Designing a minibinder against HxsD

The target is HxsD, a His-Xaa-Ser system protein from Bradyrhizobium; the sequence shown may be one domain of it.

Target sequence: MSIGVSGRPAPESDCANQLIEIDTTLHPVSAVQRTCYAVAGMAVFEISREADCLSLRVTPREGQRLDDVLDRLKTSLIDFTLREEIEARTQGLRELIWQTAFAEVRGRGL

Starting 79-residue minibinder: EIFEKLLKRYEPTYEKVTKNGYKITLVEPEGEFFVYVFDKNGNLVLFLDFYEEIKDFSPKERKIFIKAVIKVIIKILEQ

Structure prediction before any mutation:
């Protein structure tokens, strides 16, 4: 019953999709865009912008369950949001690591 | 914890846990270069993307660079 879904109502069989609203003061537009790109193999996304919100219509591709797509989307959105926050807070450390590591490349006969 | 589930979906090419419990994970799909560092509680504390800087490196240069990045990160984390 939980597999194969033939016993479920017709609205979930073919064209099930969901509208999600994302507050861009909490999730930068860039993080949302990167998330959609990362999950593009599982779903088609339609994005529209209204003031401080993004509306994201999620349509699973053939063979994909909406619940699985939404789980992947939510986790990826948190990931990309947090990556951007961490990058902003660690710019000096990033530069130190780059300079030190590149010096090794140059020092080994380049 | 959420990042650990995500990283299992992207096959890492290198992982190391430092003496004081930080986890360093390198992910290189399709020439990308992502380094994640997690603390003991699973919180992300460092993320590095050096793709633009190293996209033109030779394979030898890339190996030297990866080794150097990991070494510097460990030194910083274990101070």
């Amino acid at each position: 019953m939980s597999i194969g879904v033939s016993g479920r109502p017709a609205p979930e069989s073919d064209c099930a999709n969901q509208l999600i609203e994302i507050d861009t003061t909490l999730h930068p537009v860039s993080a949302v865009q990167r998330t959609c790109y990362a999950v593009a193999g599982m779903a088609v996304f339609e994005i529209s912008r209204e003031a401080d919100c993004l509306s994201l219509r999620v349509t699973p591709r053939e063979g994909q369950r909406l619940d699985d797509v939404l789980d992947r989307l939510k986790t990826s959105l948190i990931d990309f949001t947090l990556r951007e926050e961490i990058e902003a807070r660690t710019q000096g450390l990033r530069e130190l690591i780059w300079q030190t590591a590149f010096a090794e490349v140059r020092g080994r006969g380049l | 914890e959420i990042f650990e589930k995500l990283l299992k979906r992207y096959e890492p090419t290198y992982e190391k846990v430092t003496k004081n419990g930080y986890k360093i994970t390198l992910v290189e799909p399709e020439g990308e270069f992502f380094v994640y560092v997690f603390d003991k509680n699973g919180n992300l504390v460092l993320f590095l993307d050096f793709y633009e800087e190293i996209k033109d490196f030779s394979p030898k240069e890339r190996k030297i660079f990866i080794k150097a990045v990991i070494k510097v990160i460990i030194k910083i984390l274990e101070q």

The site is a largely helical stretch of the target, from R72 to L110, mixing charged and hydrophobic side chains. All structures and outcomes here are computed rather than measured, and real binding may differ. Each candidate is compared with the baseline, the best design so far. Changes are always in the binder.

Q: F34, on strand 3, grazes target R83. Is F34M a neutral change for predicted binding?

A: Yes, about neutral, and it is not kept. Methionine also just grazes the arginine.

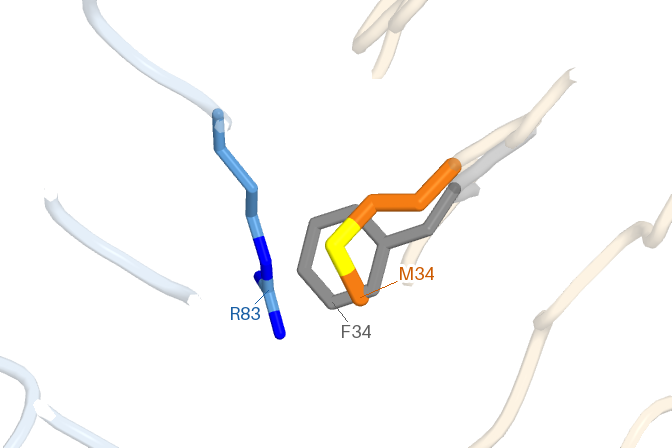
F34M beside target R83, with the old side chain gray, the new one orange and target residues blue. Each close-up shows one of several predicted models, with close polar atoms joined by dashes; the text goes by what most predictions agree on, which may be fewer bonds.

Q: Binder R9 lies against target R72, the D49 backbone hydrogen-bonds to target R94, and F57 and V69 touch target F102 and I97, respectively. Is R9I/D49E/F57Y/V69E a gain or a loss?

A: A large predicted loss, with no reliable binding pose. V69E may bury a charge against a hydrophobic surface, though no change is isolated.

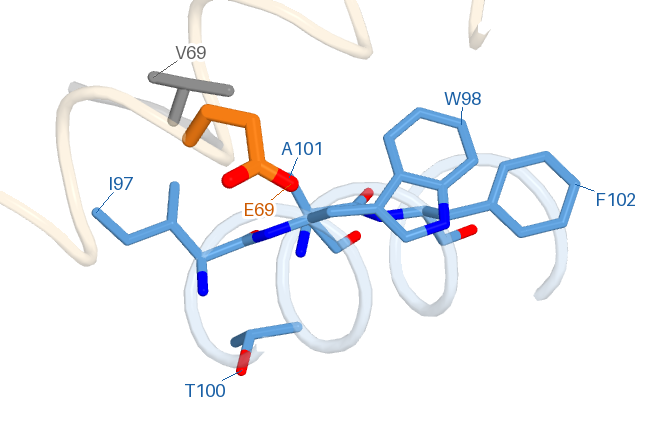
V69E, overlaid on the baseline pose, near target I97, W98 and A101.

Q: Loop residue E53 forms a salt bridge with target R94 and touches target W98. How would you classify the expected effect of E53Q on affinity?

A: Roughly neutral, so the baseline stays. Glutamine keeps the tryptophan contact and hydrogen-bonds to the arginine, suggesting the charge is dispensable.

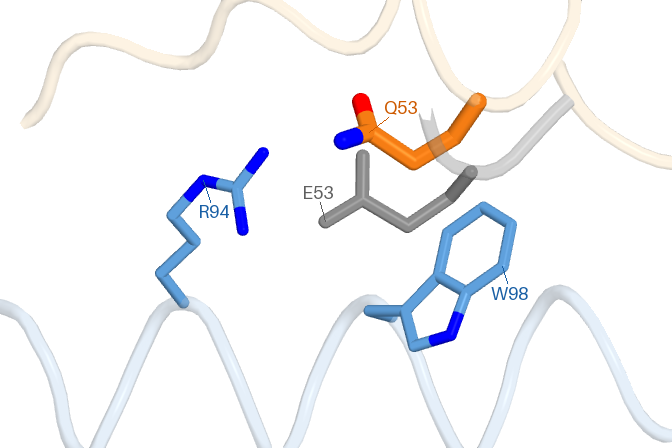
E53Q with target R94 and W98.

Q: Binder Y10 has no steady partner, L44 meets target L82 and I86, and F47 meets target R83 and E87. Is Y10I/L44W/F47T neutral?

A: No, it is predicted to be detrimental. Binder I10 finds no partner and W44 adds target R83, but T47 only skims the surface. Losing the phenyl ring may be the cost.

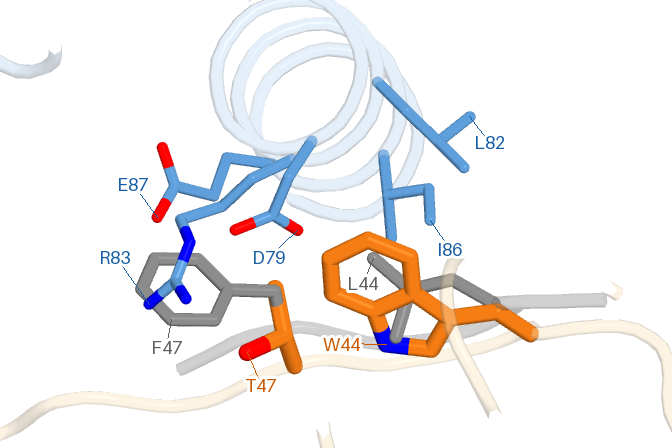
L44W and F47T with target L82, R83, I86 and E87.

Q: L46, on strand 4, rests on target T90. Does L46T help or hurt?

A: It hurts predicted binding. Threonine makes only glancing contacts, and binder L48 and I76 lose target I97, although binder I73 gains it. A small polar side chain probably seats this strand less well.

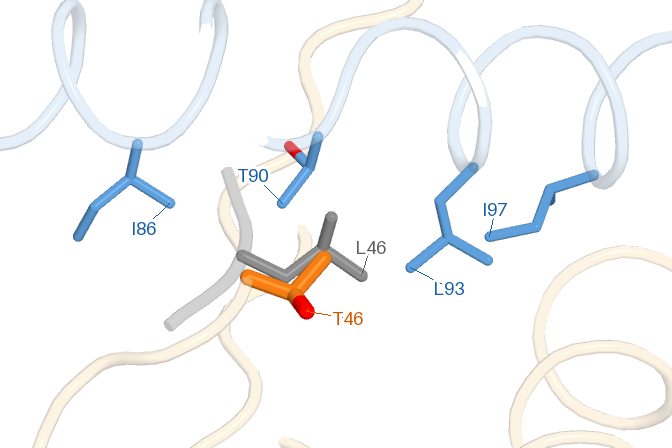
L46T among target I86, T90, L93 and I97.

Q: Binder F34 grazes target R83 and Y36 hydrogen-bonds to it. On helix 2, I64 touches target E104, V105 and R108, and V72 touches target I97 and T100. Is F34A/Y36A/I64P/V72K enhancing, neutral or detrimental?

A: About neutral in the prediction, and not kept. The alanines lose contact and proline retains little, while lysine lies along target L96, I97 and T100. The contacts do not explain this tolerance.

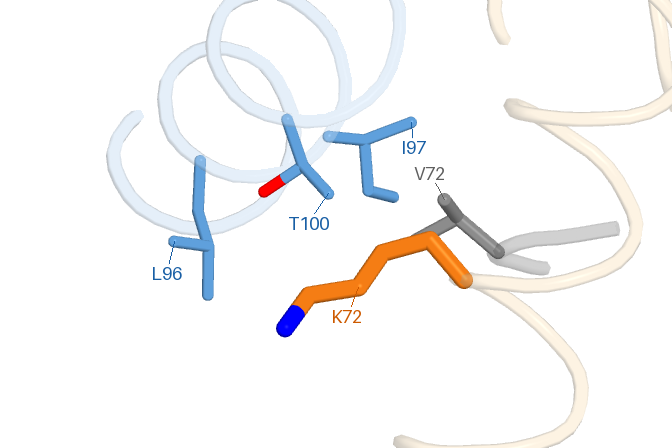
V72K with target L96, I97 and T100.

Q: On strand 4, V45 skims target I86 and T90, L46 touches target T90, and F47 covers target R83 and E87. Is V45A/L46V/F47V neutral?

A: No, modelled binding worsens. Binder A45 loses contact, V46 keeps its partner, and V47 shifts to target I86. Binder D49 also nears the like-charged target E87. This strand seems to need its bulk.

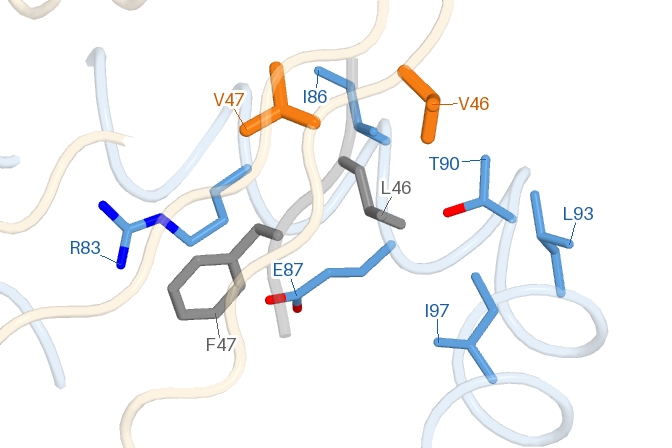
L46V and F47V near target R83, I86, E87 and T90.

Q: L6, on helix 1, sits against target T75 and D79. Would you call L6I a gain or a loss?

A: A predicted gain, and the new baseline. Isoleucine keeps both partners, binder K5 and R9 now engage target T75, and binder Y36 hydrogen-bonds to target D79. The different branching may settle the helix more favorably.

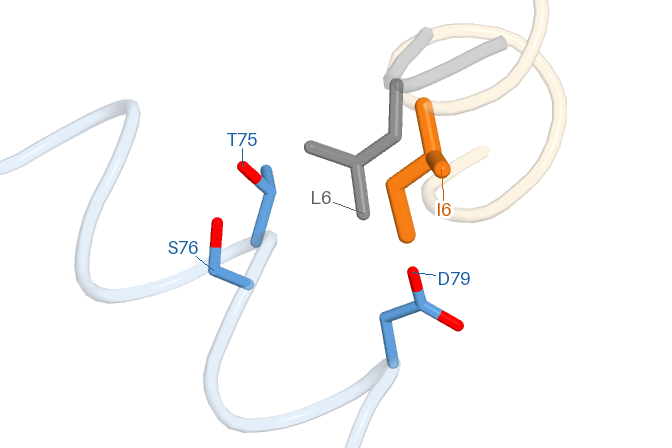
L6I with target T75, S76 and D79.

Q: Loop residue F50 contacts target R94, I97 and W98. How does F50L affect computed affinity?

A: It enhances it and is carried forward. Leucine touches only target W98, and binder D49 and E53 lose their polar links to target R94. However, binder L46 gains target R94 and binder L48 trades target I97 for W98, so the smaller residue may let its neighbors fit better.

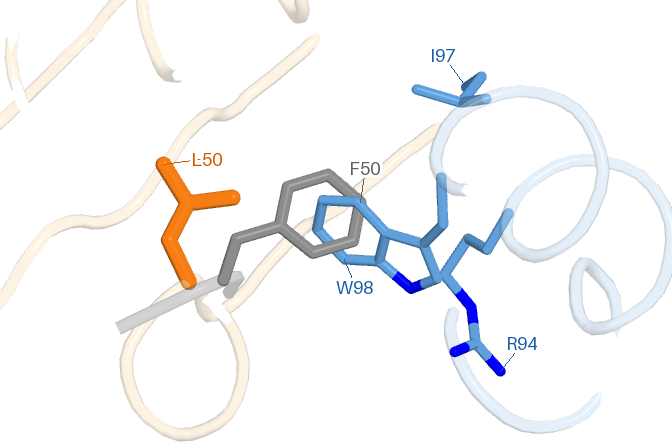
F50L with target R94, I97 and W98.

Q: Binder F34 now rests against target R83. Is F34Y neutral?

A: Yes, predicted binding is about the same, and the baseline stands. The ring keeps its contact, and the hydroxyl apparently adds little.

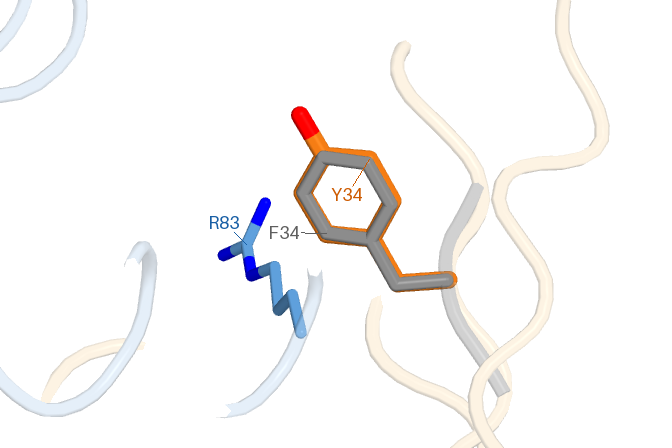
F34Y beside target R83.

Q: Binder I6 contacts target T75 and D79. Is I6T a gain or a loss?

A: A large predicted loss. Threonine only brushes target D79, and binder K5 and R9 lose their links to target T75. Threonine branches like isoleucine, so hydrophobic bulk seems necessary as well as shape.

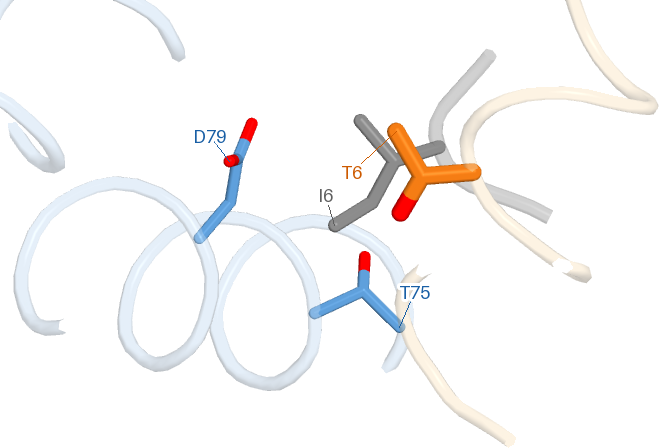
I6T with target T75 and D79.

Q: L48, on strand 4, lies against target R94 and W98. How would you classify L48T?

A: Strongly detrimental to predicted binding. No dependable pose emerges, plausibly because threonine is too short and polar to cover the tryptophan ring and the arginine's carbon chain.

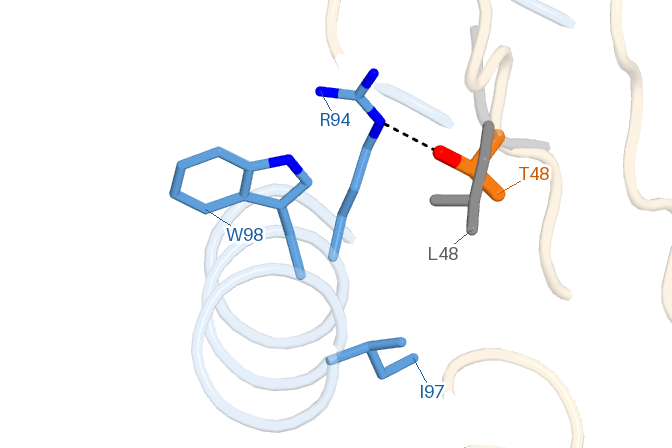
L48T near target R94, I97 and W98.

Q: F3, on helix 1, touches target L82. Is F3T neutral?

A: No, it is expected to weaken binding. Threonine has no steady partner, and binder I2 and I6 lose target T75. Threonine's modest helix-forming tendency may unsettle this segment.

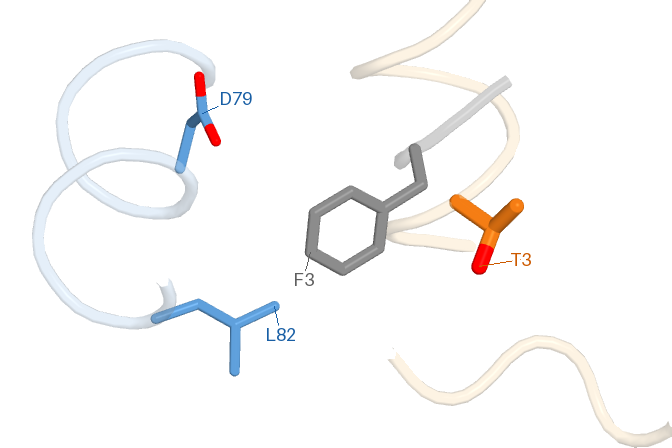
F3T near target D79 and L82.

Q: Binder L50 touches target W98; on helix 2, F65 meets target W98, A101, F102 and V105, and I76 meets target L93 and I97. Does L50V/F65W/I76V help or hurt?

A: It hurts predicted binding badly. Binder V50 keeps its partner, but W65 loses target A101 and F102, and V76 loses target I97. Tryptophan may be too large and valine too short, though their effects cannot be separated.

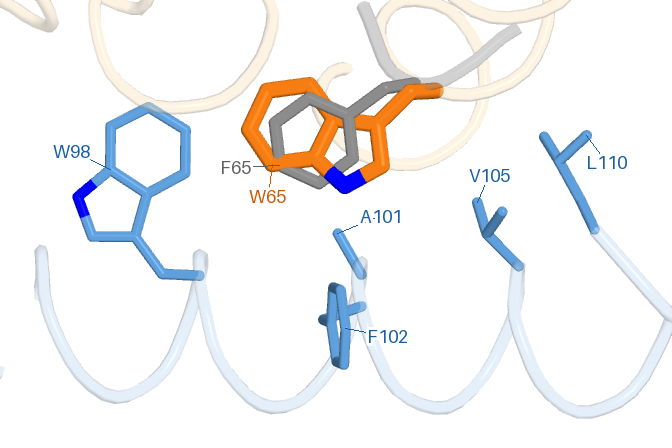
F65W among target W98, A101, F102 and V105.

Q: Binder F3 touches target L82, R9 sits against the like-charged target R72 while hydrogen-bonding to target T75 and S76, and V35 has no steady partner. Is F3M/R9L/V35I enhancing, neutral or detrimental?

A: Enhancing, by prediction, and all three join the baseline. Binder L9 lies against target R72, T75 and D79, and binder Y10 gains hydrogen bonds to target D79 and R83. Binder M3 and I35 make no steady contact. Relief of charge repulsion is a plausible but unisolated cause.

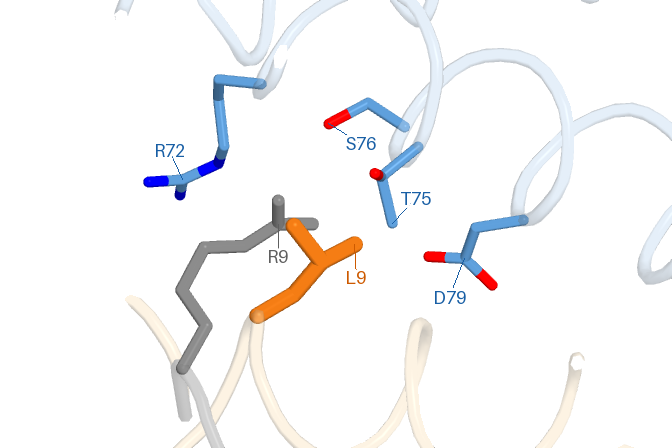
R9L with target R72, T75, S76 and D79.

Q: Binder F34 touches target R83, E53 hydrogen-bonds to target W98 and touches target F102, and K67 and K75 on helix 2 lack steady partners. Is F34Y/E53Q/K67E/K75R neutral?

A: No, it is predicted to be beneficial, and it is kept. Binder Y34 and Q53 preserve the packing, E67 has no partner, and R75 forms a salt bridge with target E104. That bridge may explain the gain, since F34Y and E53Q were each neutral on earlier baselines, but K75R is untested alone.

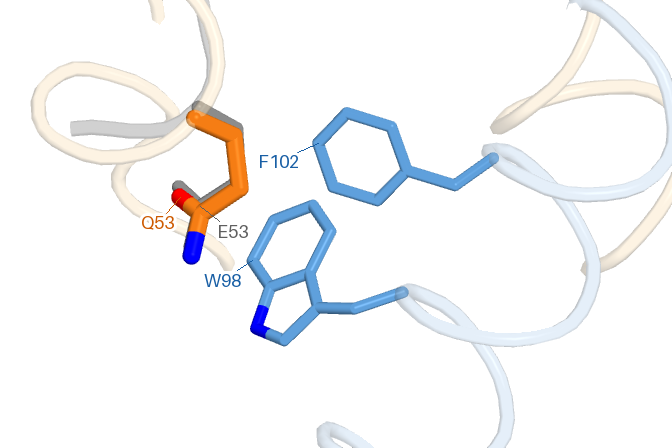
E53Q with target W98 and F102.

This last candidate is the best overall. It carries F3M/I6 in place of the original F3 and L6, along with R9L/F34Y/V35I/F50L/E53Q/K67E/K75R, and its predicted binding is far better than the starting design's, with a confidently modelled interface.

Final sequence: EIMEKILKLYEPTYEKVTKNGYKITLVEPEGEFYIYVFDKNGNLVLFLDLYEQIKDFSPKERKIFIEAVIKVIIRILEQ

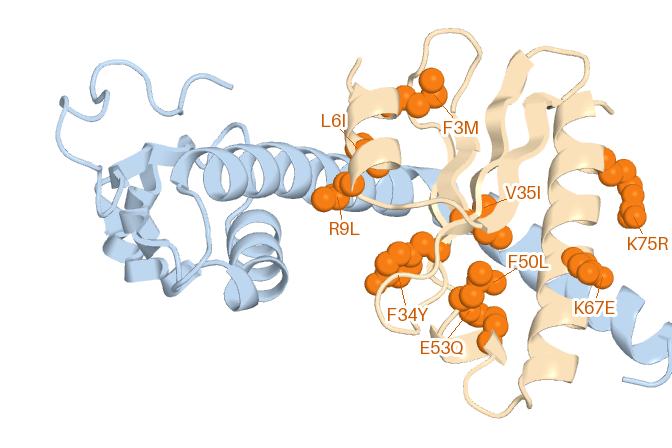
The final complex, with the target pale blue, the binder pale orange and side chains that differ from the start as orange spheres.

The predictions favor a closely fitted hydrophobic face: binder L46 and F47 along target R83 to R94, binder L48, L50 and F65 around target W98, and binder V69, V72 and I76 along target L93 to A101. On helix 1, they favor isoleucine at position 6 and, less certainly, leucine at 9 beside target R72. Polar contacts complete the modelled interface, with binder Y10 and Y36 bonding to target D79 and R83, and binder R75 pairing with target E104.

They disfavor threonine at binder positions 3, 6, 46 and 48. Combined changes also caution against shrinking binder F47 or I76, enlarging F65 or placing a charge at 69. Fit appears to matter more than size alone, since leucine is favored over phenylalanine at 50.